Designing a nanobody against a ThiS family protein

The surface this binder covers is a patchwork of strand and loop, with a helix at one edge and the target's C-terminal tail at another. The target is a ThiS family protein from Hydrocarboniphaga, and the binder is a 125-residue nanobody. Every structure and binding effect described here is a computational prediction, and none is a laboratory measurement.

Target sequence: MESMNTITIRFWGITARLAGAEQRVLQLSAGARVADAVEHLRLDATLSGELPRCAYAVGDDMVGLDHPLADGDELSVLPPVSGG

Starting binder: EVQLVESGGGLVQPGGSLRLSCAASGFTVDDYLMAWFRQAPGKEREGVSGILSGIRVKYYADSVKGRFTISSDNAKNTVYLQMNSLRPEDTAVYYCARADEVGPEYRQPSTYAYWGKGTLVTVSS

The predicted pose of the binder on its target:
């Protein structure tokens, strides 16, 4: 039986509209990284085209795809938008 | 017009502290990814820290984590870099920059459209 971590995905801007929600909960194996969460999200055809253009944050920290995820982490999907 | 004006650089001994300021005009800092870059002599410009204060996220280069703190004061439309425990390796011209978009290459100088003139930080005995 695999250990699973619960990760909350928060969608911002266009990615919230594409996801149809402001949040999703994912179950990922212990030892998963941001890249693994992104690959899970890539299964959603409405999001998949936008994800390569996004930046990511865990909690308050902007992170790269190799950043480890821990149980209870919040992963924000930050689309390429300017302010205004 | 967009302007970024850095201040606060100077000469400091190892272990000392400085606070850099980046006063912005022509836009609201809260709406954009703002970042500090630095360039030491003979080296390429490298990302130091960034902040997207509208959603309260930040990043730091590994070499400065725990020593440097980025922040913003939206009432003054200013971004700060508090630099503690300074080392000779931190000697560089520090630049404030604004990105047009947040994307996966936010650490790279080529993704930033607007730059200040820079402020020199020298860490030496």
């Amino acid at each position: 039986m695999e250990s699973m971590n619960t990760i909350t995905i928060r969608f911002w801007g266009i990615t919230a509209r594409l996801a149809g929600a402001e949040q999703r909960v994912l179950q990922l194996s212990a030892g998963a990284r941001v890249a693994d969460a992104v690959e899970h999200l890539r299964l959603d055809a409405t999001l998949s085209g936008e994800l390569p253009r996004c930046a990511y944050a865990v909690g308050d920290d902007m992170v790269g795809l190799d950043h480890p995820l821990a149980d209870g982490d919040e992963l924000s999907v930050l689309p390429p938008v300017s302010g205004g | 017009e967009v302007q970024l004006v850095e201040s606060g650089g100077g000469l400091v001994q190892p272990g000392g502290s400085l606070r850099l300021s980046c006063a912005a005009s022509g836009f609201t800092v809260d709406d954009y990814l703002m970042a500090w870059f630095r360039q030491a002599p003979g080296k390429e410009r490298e990302g130091v820290s960034g902040i997207l204060s509208g959603i309260r996220v930040k990043y730091y280069a590994d070499s400065v984590k725990g020593r440097f703190t980025i922040s913003s004061d939206n009432a003054k439309n200013t971004v700060y870099l508090q630099m503690n425990s300074l080392r000779p390796e931190d000697t560089a011209v520090y630049y404030c920059a604004r990105a047009d978009e947040v994307g996966p290459e936010y650490r790279q100088p080529s993704t930033y459209a607007y730059w200040g003139k820079g402020t020199l930080v020298t860490v030496s005995s």

Residues are numbered sequentially along each chain, with no antibody numbering scheme. Each design puts a mutation into the incumbent, the best binder so far, and is judged against it.

1. Does Y106L leave binding intact? No, it is predicted to impair binding severely. The binder's Y106, in CDR3, rests against target A55 and M62, and with leucine no reliable bound arrangement emerges. Leucine is hydrophobic too, so what it lacks is probably tyrosine's reach, flat ring or hydroxyl.

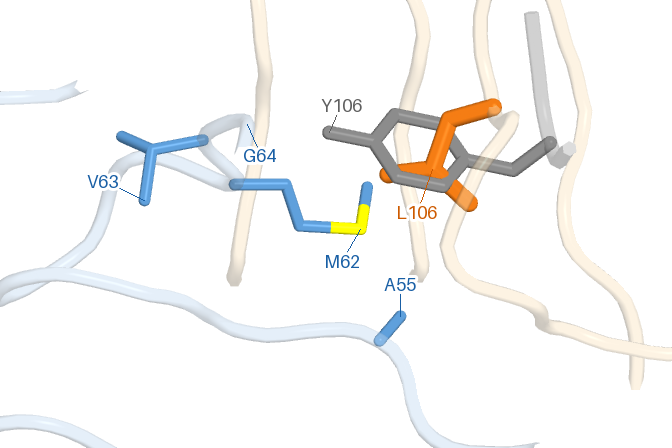
Y106L beside target A55, M62, V63 and G64, with the old side chain gray, the new one orange and target residues blue. Here and below, any dashes link polar atoms that lie close in one sampled model; only those that persist from model to model count as bonds in the text.

2. Is binding better after I55K, or not? Not better; predicted binding is about the same. Lysine lies against target W12 and L78, just as isoleucine does at this CDR2 position. Its hydrocarbon stem can plausibly cover them while the charged tip stays in water. The incumbent keeps isoleucine.

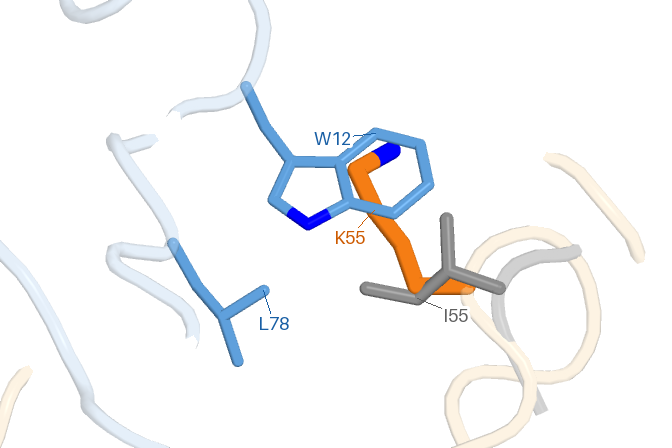
I55K with target W12 and L78.

3. What happens to affinity when K58L is introduced? Predicted affinity falls. The binder's K58, in CDR2, hydrogen-bonds backbone to backbone with target D60 and M62. Leucine preserves that pairing, so the contacts leave the drop unexplained.

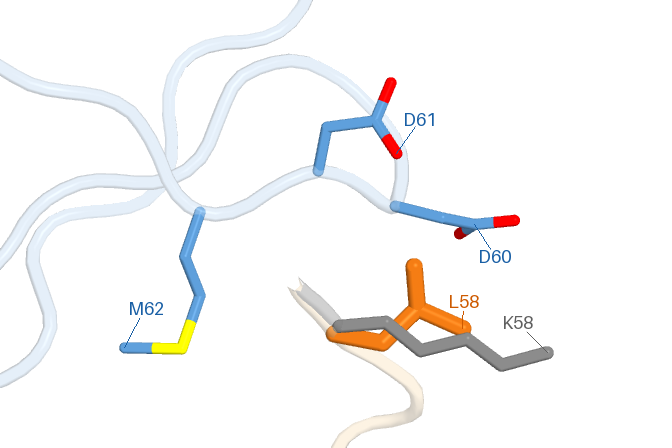
K58L with target D60, D61 and M62.

4. Could K58P give the binder a tighter hold? No, the predicted hold is far looser, and the complex has no dependable model. Proline has no amide hydrogen to donate and restricts the backbone, so it likely disrupts the pairing with target D60 and M62.

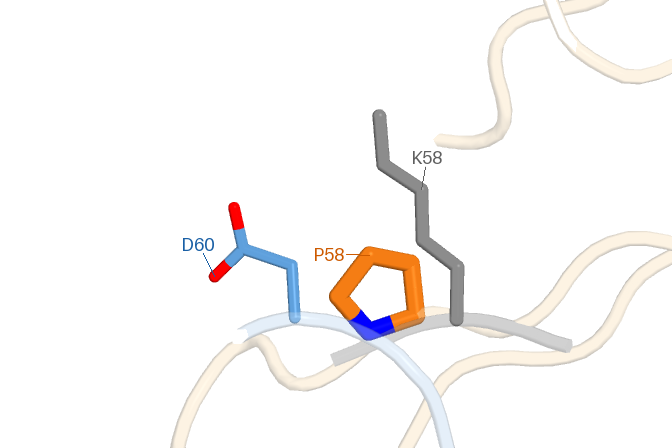
K58P with target D60.

5. Would you estimate that I55P improves, impairs or maintains binding? It likely improves it. Proline keeps isoleucine's contacts with target W12 and L78, and the binder's L52 now settles against L78 as well. The rigid ring may shape CDR2 to suit this hydrophobic patch. This design becomes the incumbent.

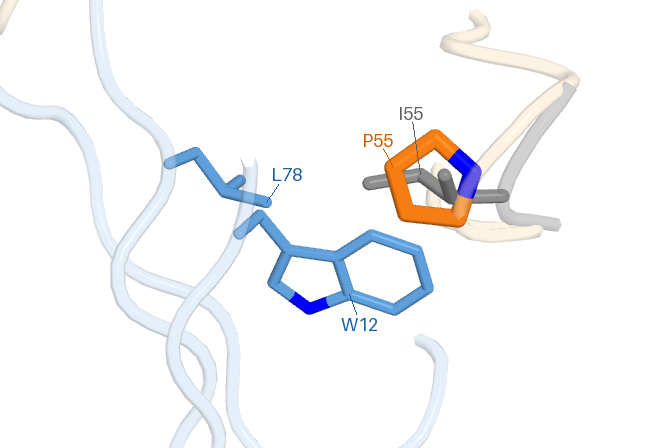
I55P with target W12 and L78.

6. Does R56K leave binding intact? Yes, predicted binding is essentially untouched. Either positive side chain at this CDR2 position only grazes target D60. The binder's Y106 gains a hydrogen bond to the backbone of target V63, with no clear benefit, and arginine stays.

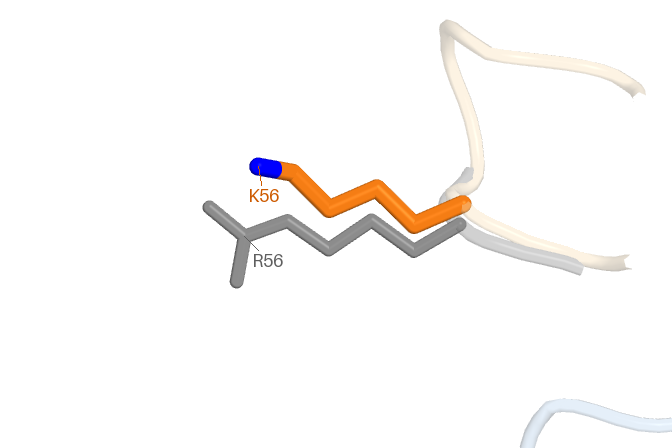
R56K, with no target residue close enough to be drawn.

7. Is binding better after L33R, or not? Not better; it is predicted to be far worse. The binder's L33, in CDR1, only brushes target M62, yet arginine leaves no convincing bound structure. A long, charged side chain may crowd the packing around that methionine or unsettle the binder's own loops.

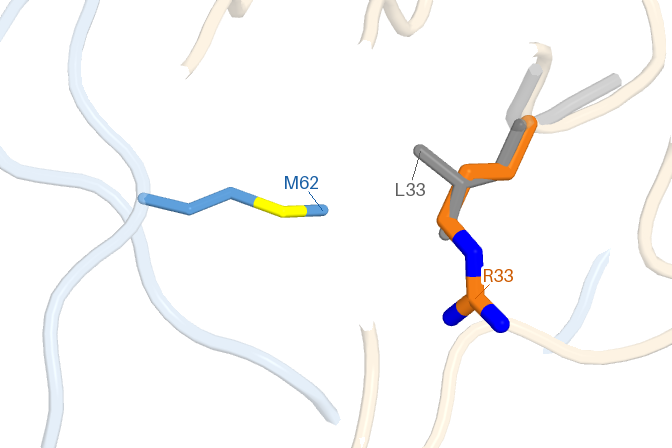
L33R with target M62.

8. What happens to affinity when K58M is introduced? Predicted affinity holds steady. The backbone pairing with target D60 and M62 survives, although the binder's L52 slips off target L78. The positive charge seems dispensable, and a flexible, unbranched side chain may suit this position better than leucine or proline. Lysine stays.

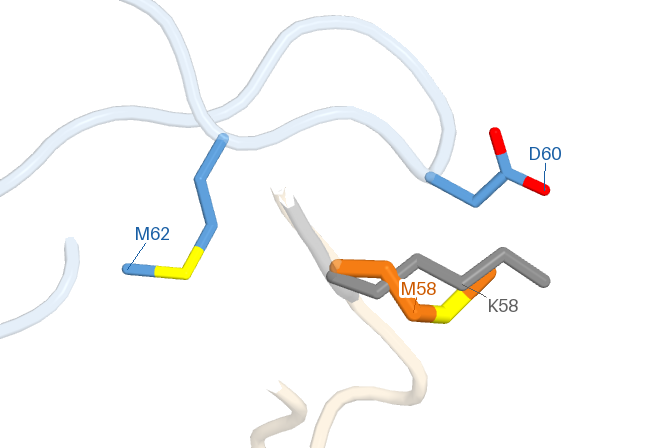
K58M with target D60 and M62.

9. Would you estimate that Y106P improves, impairs or maintains binding? It likely impairs it. Proline keeps tyrosine's contact with target M62 but loses A55. The binder's L33 now meets M62 and its V102 meets A55, while its E101 leaves target P80. The loops appear to rearrange around the gap without fully making up for it.

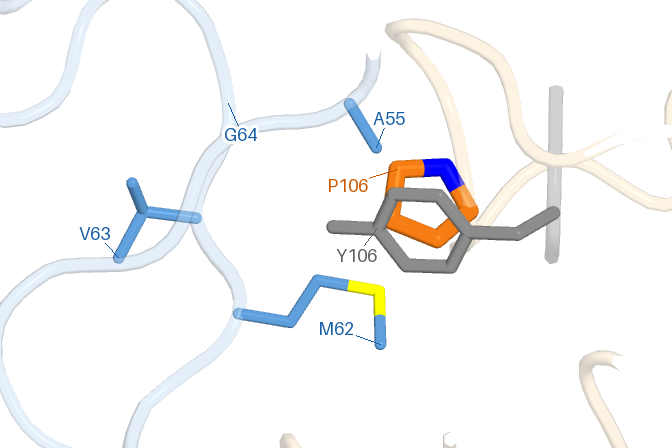
Y106P with target A55, M62, V63 and G64.

10. Could G103K give the binder a tighter hold? Yes, a tighter hold is predicted. This CDR3 glycine lightly touches target R53 and A55, and lysine skims only A55. The gain appears next door, where the binder's V102 now nestles against target P80 and hydrogen-bonds to it, backbone to backbone. Replacing flexible glycine may steady the loop in that shape. This design becomes the incumbent.

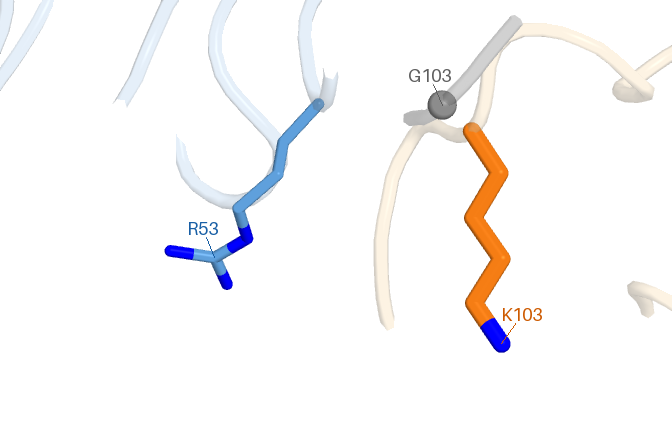
G103K with target R53.

11. Does Y106H leave binding intact? No, predicted binding is badly impaired. Histidine still meets target M62 but loses A55, and the binder's V102 no longer packs against target P80. A smaller, more polar ring is apparently not enough. Taken with leucine and proline, this suggests that the site needs tyrosine's full size and shape.

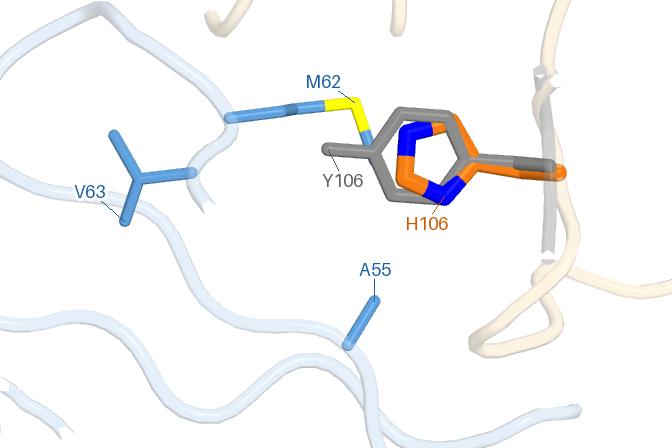
Y106H with target A55, M62 and V63.

12. Is binding better after V57T, or not? Not better; it is predicted to be worse. The binder's V57, in CDR2, sits against target A57, D60 and M62. Threonine keeps these neighbors, but the binder's V102 loses its packing against target P80. Swapping a methyl for a hydroxyl probably puts a polar group where a nonpolar one fits better.

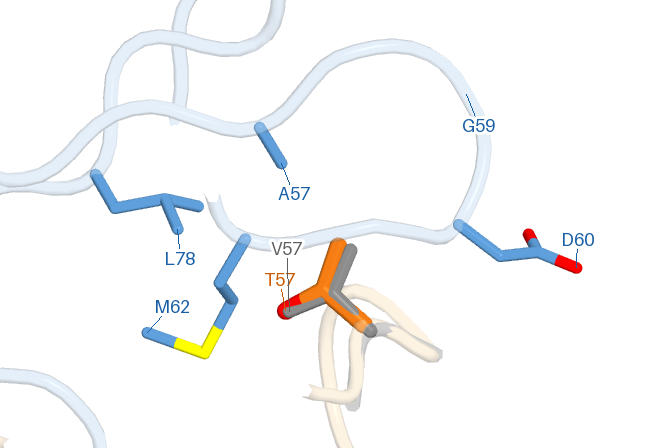
V57T with target A57, G59, D60, M62 and L78.

13. Could V57L give the binder a tighter hold? No, the predicted hold is looser. Leucine keeps valine's contacts and also reaches target L78, but the binder's P55 comes off L78 and its V102 stops packing against target P80. The extra bulk seems to nudge other parts of the interface out of place.

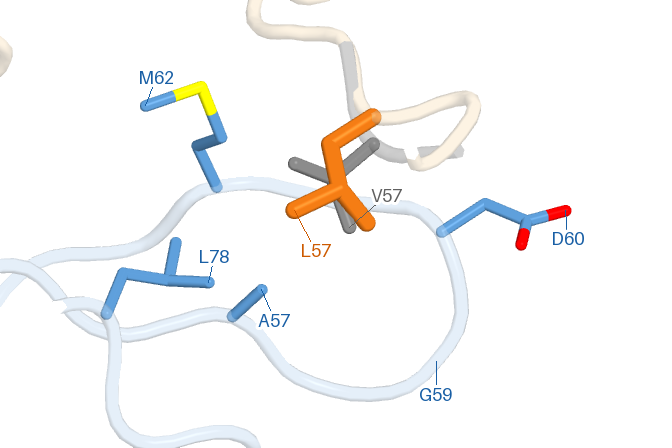
V57L with target A57, G59, D60, M62 and L78.

14. Would you estimate that V102D improves, impairs or maintains binding? It likely impairs it, and by a wide margin. In the incumbent, this CDR3 valine both leans on target P80 and bonds to its backbone. With aspartate, no trustworthy complex is found, plausibly because a carboxylate is costly to bury against a nonpolar proline ring.

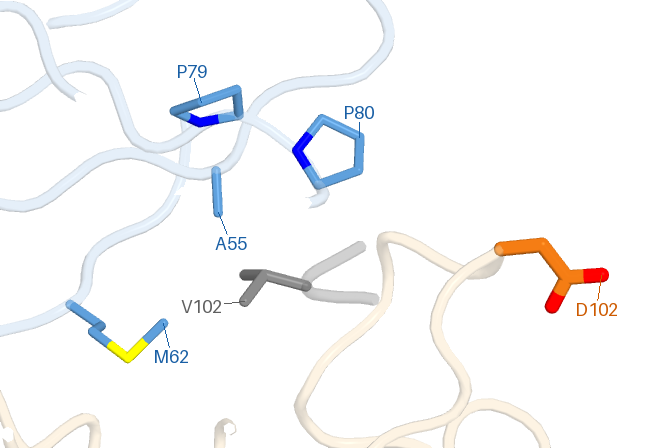
V102D laid onto the earlier design's pose, with target A55, M62, P79 and P80.

15. What happens to affinity when G54I is introduced? Predicted affinity rises. Glycine and isoleucine both make only glancing contact with target W12, so the contacts do not account for the gain. A branched side chain might stiffen CDR2 beside the binder's P55. This design becomes the incumbent.

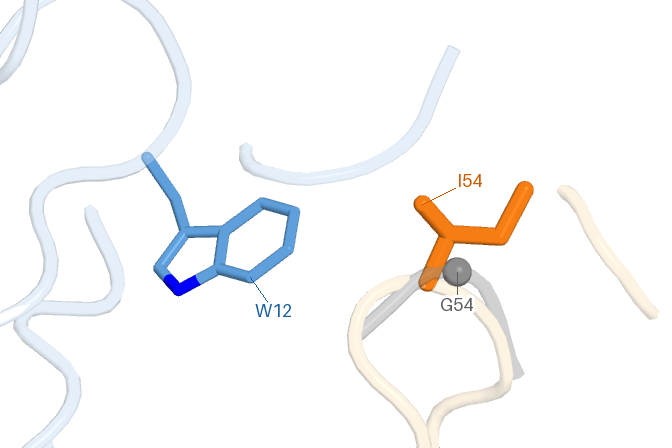
G54I with target W12.

16. Does I54F leave binding intact? Yes, predicted binding is much the same. Isoleucine's faint touch on target W12 gives way to no lasting target contact at all. This fits the idea that the position matters more for loop shape than for packing. Isoleucine stays.

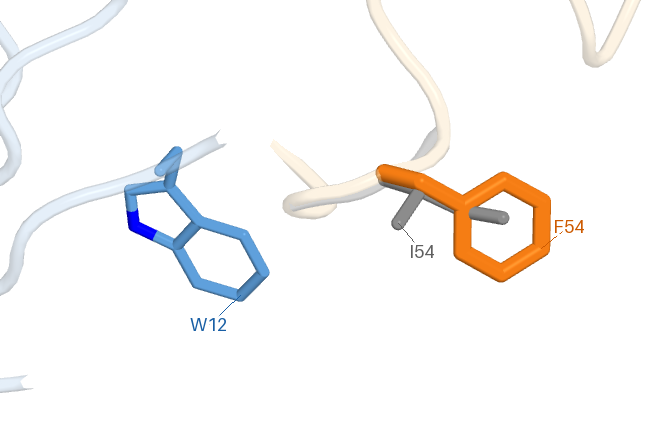
I54F with target W12.

17. Is binding better after P55R, or not? Not better; the prediction is worse. Arginine still lies against target W12 and L78, and the binder's Y106 gains a hydrogen bond to the backbone of target V63. Isoleucine and lysine cover the same patch, so proline's advantage probably comes from constraining the loop. Proline stays.

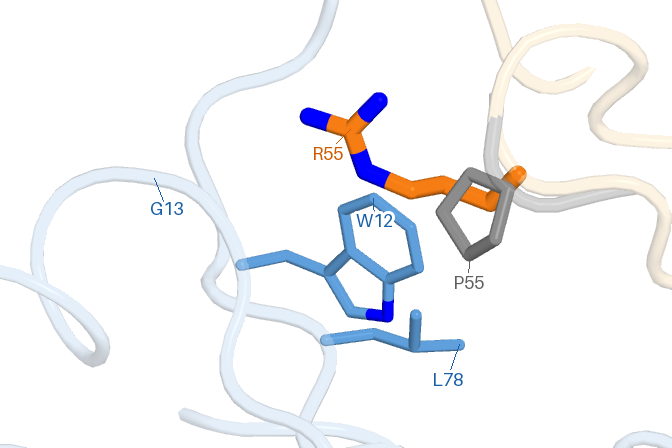
P55R with target W12, G13 and L78.

The best design overall carries G54I/I55P/G103K. Its interface is modelled with confidence, and it is predicted to bind far better than the starting nanobody.

Final binder: EVQLVESGGGLVQPGGSLRLSCAASGFTVDDYLMAWFRQAPGKEREGVSGILSIPRVKYYADSVKGRFTISSDNAKNTVYLQMNSLRPEDTAVYYCARADEVKPEYRQPSTYAYWGKGTLVTVSS

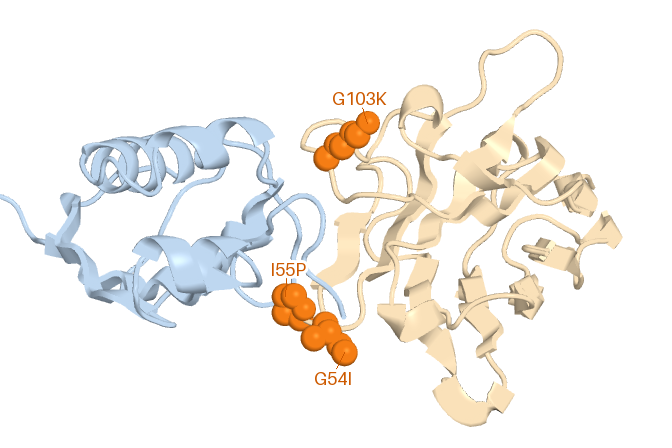
The whole final complex, with the target pale blue, the binder pale orange and the side chains that differ from the start as orange spheres.

What does this target want from a binder? Around target M62, the predictions favor tyrosine at binder position 106, spanning A55 and M62, and a small, nonpolar valine at 57. They favor a backbone at binder position 58 that can pair with target D60 and M62, carrying lysine or methionine. The binder's Y59 also rests on M62, and its P104 meets target R53 and C54, though neither is varied here.

At target W12 and L78, the predictions favor proline at binder position 55, supported by L52, with a bulky hydrophobic residue at 54. At target P80, they favor the binder's valine at 102, alongside E101, with lysine in place of glycine at 103. Each gain replaces a glycine or adds a proline, which suggests that loop shape matters as much as direct contact.

In the binder, the predictions argue against smaller residues at 106, added bulk or polarity at 57, leucine or proline at 58, arginine at 33 or in place of P55, and aspartate at 102.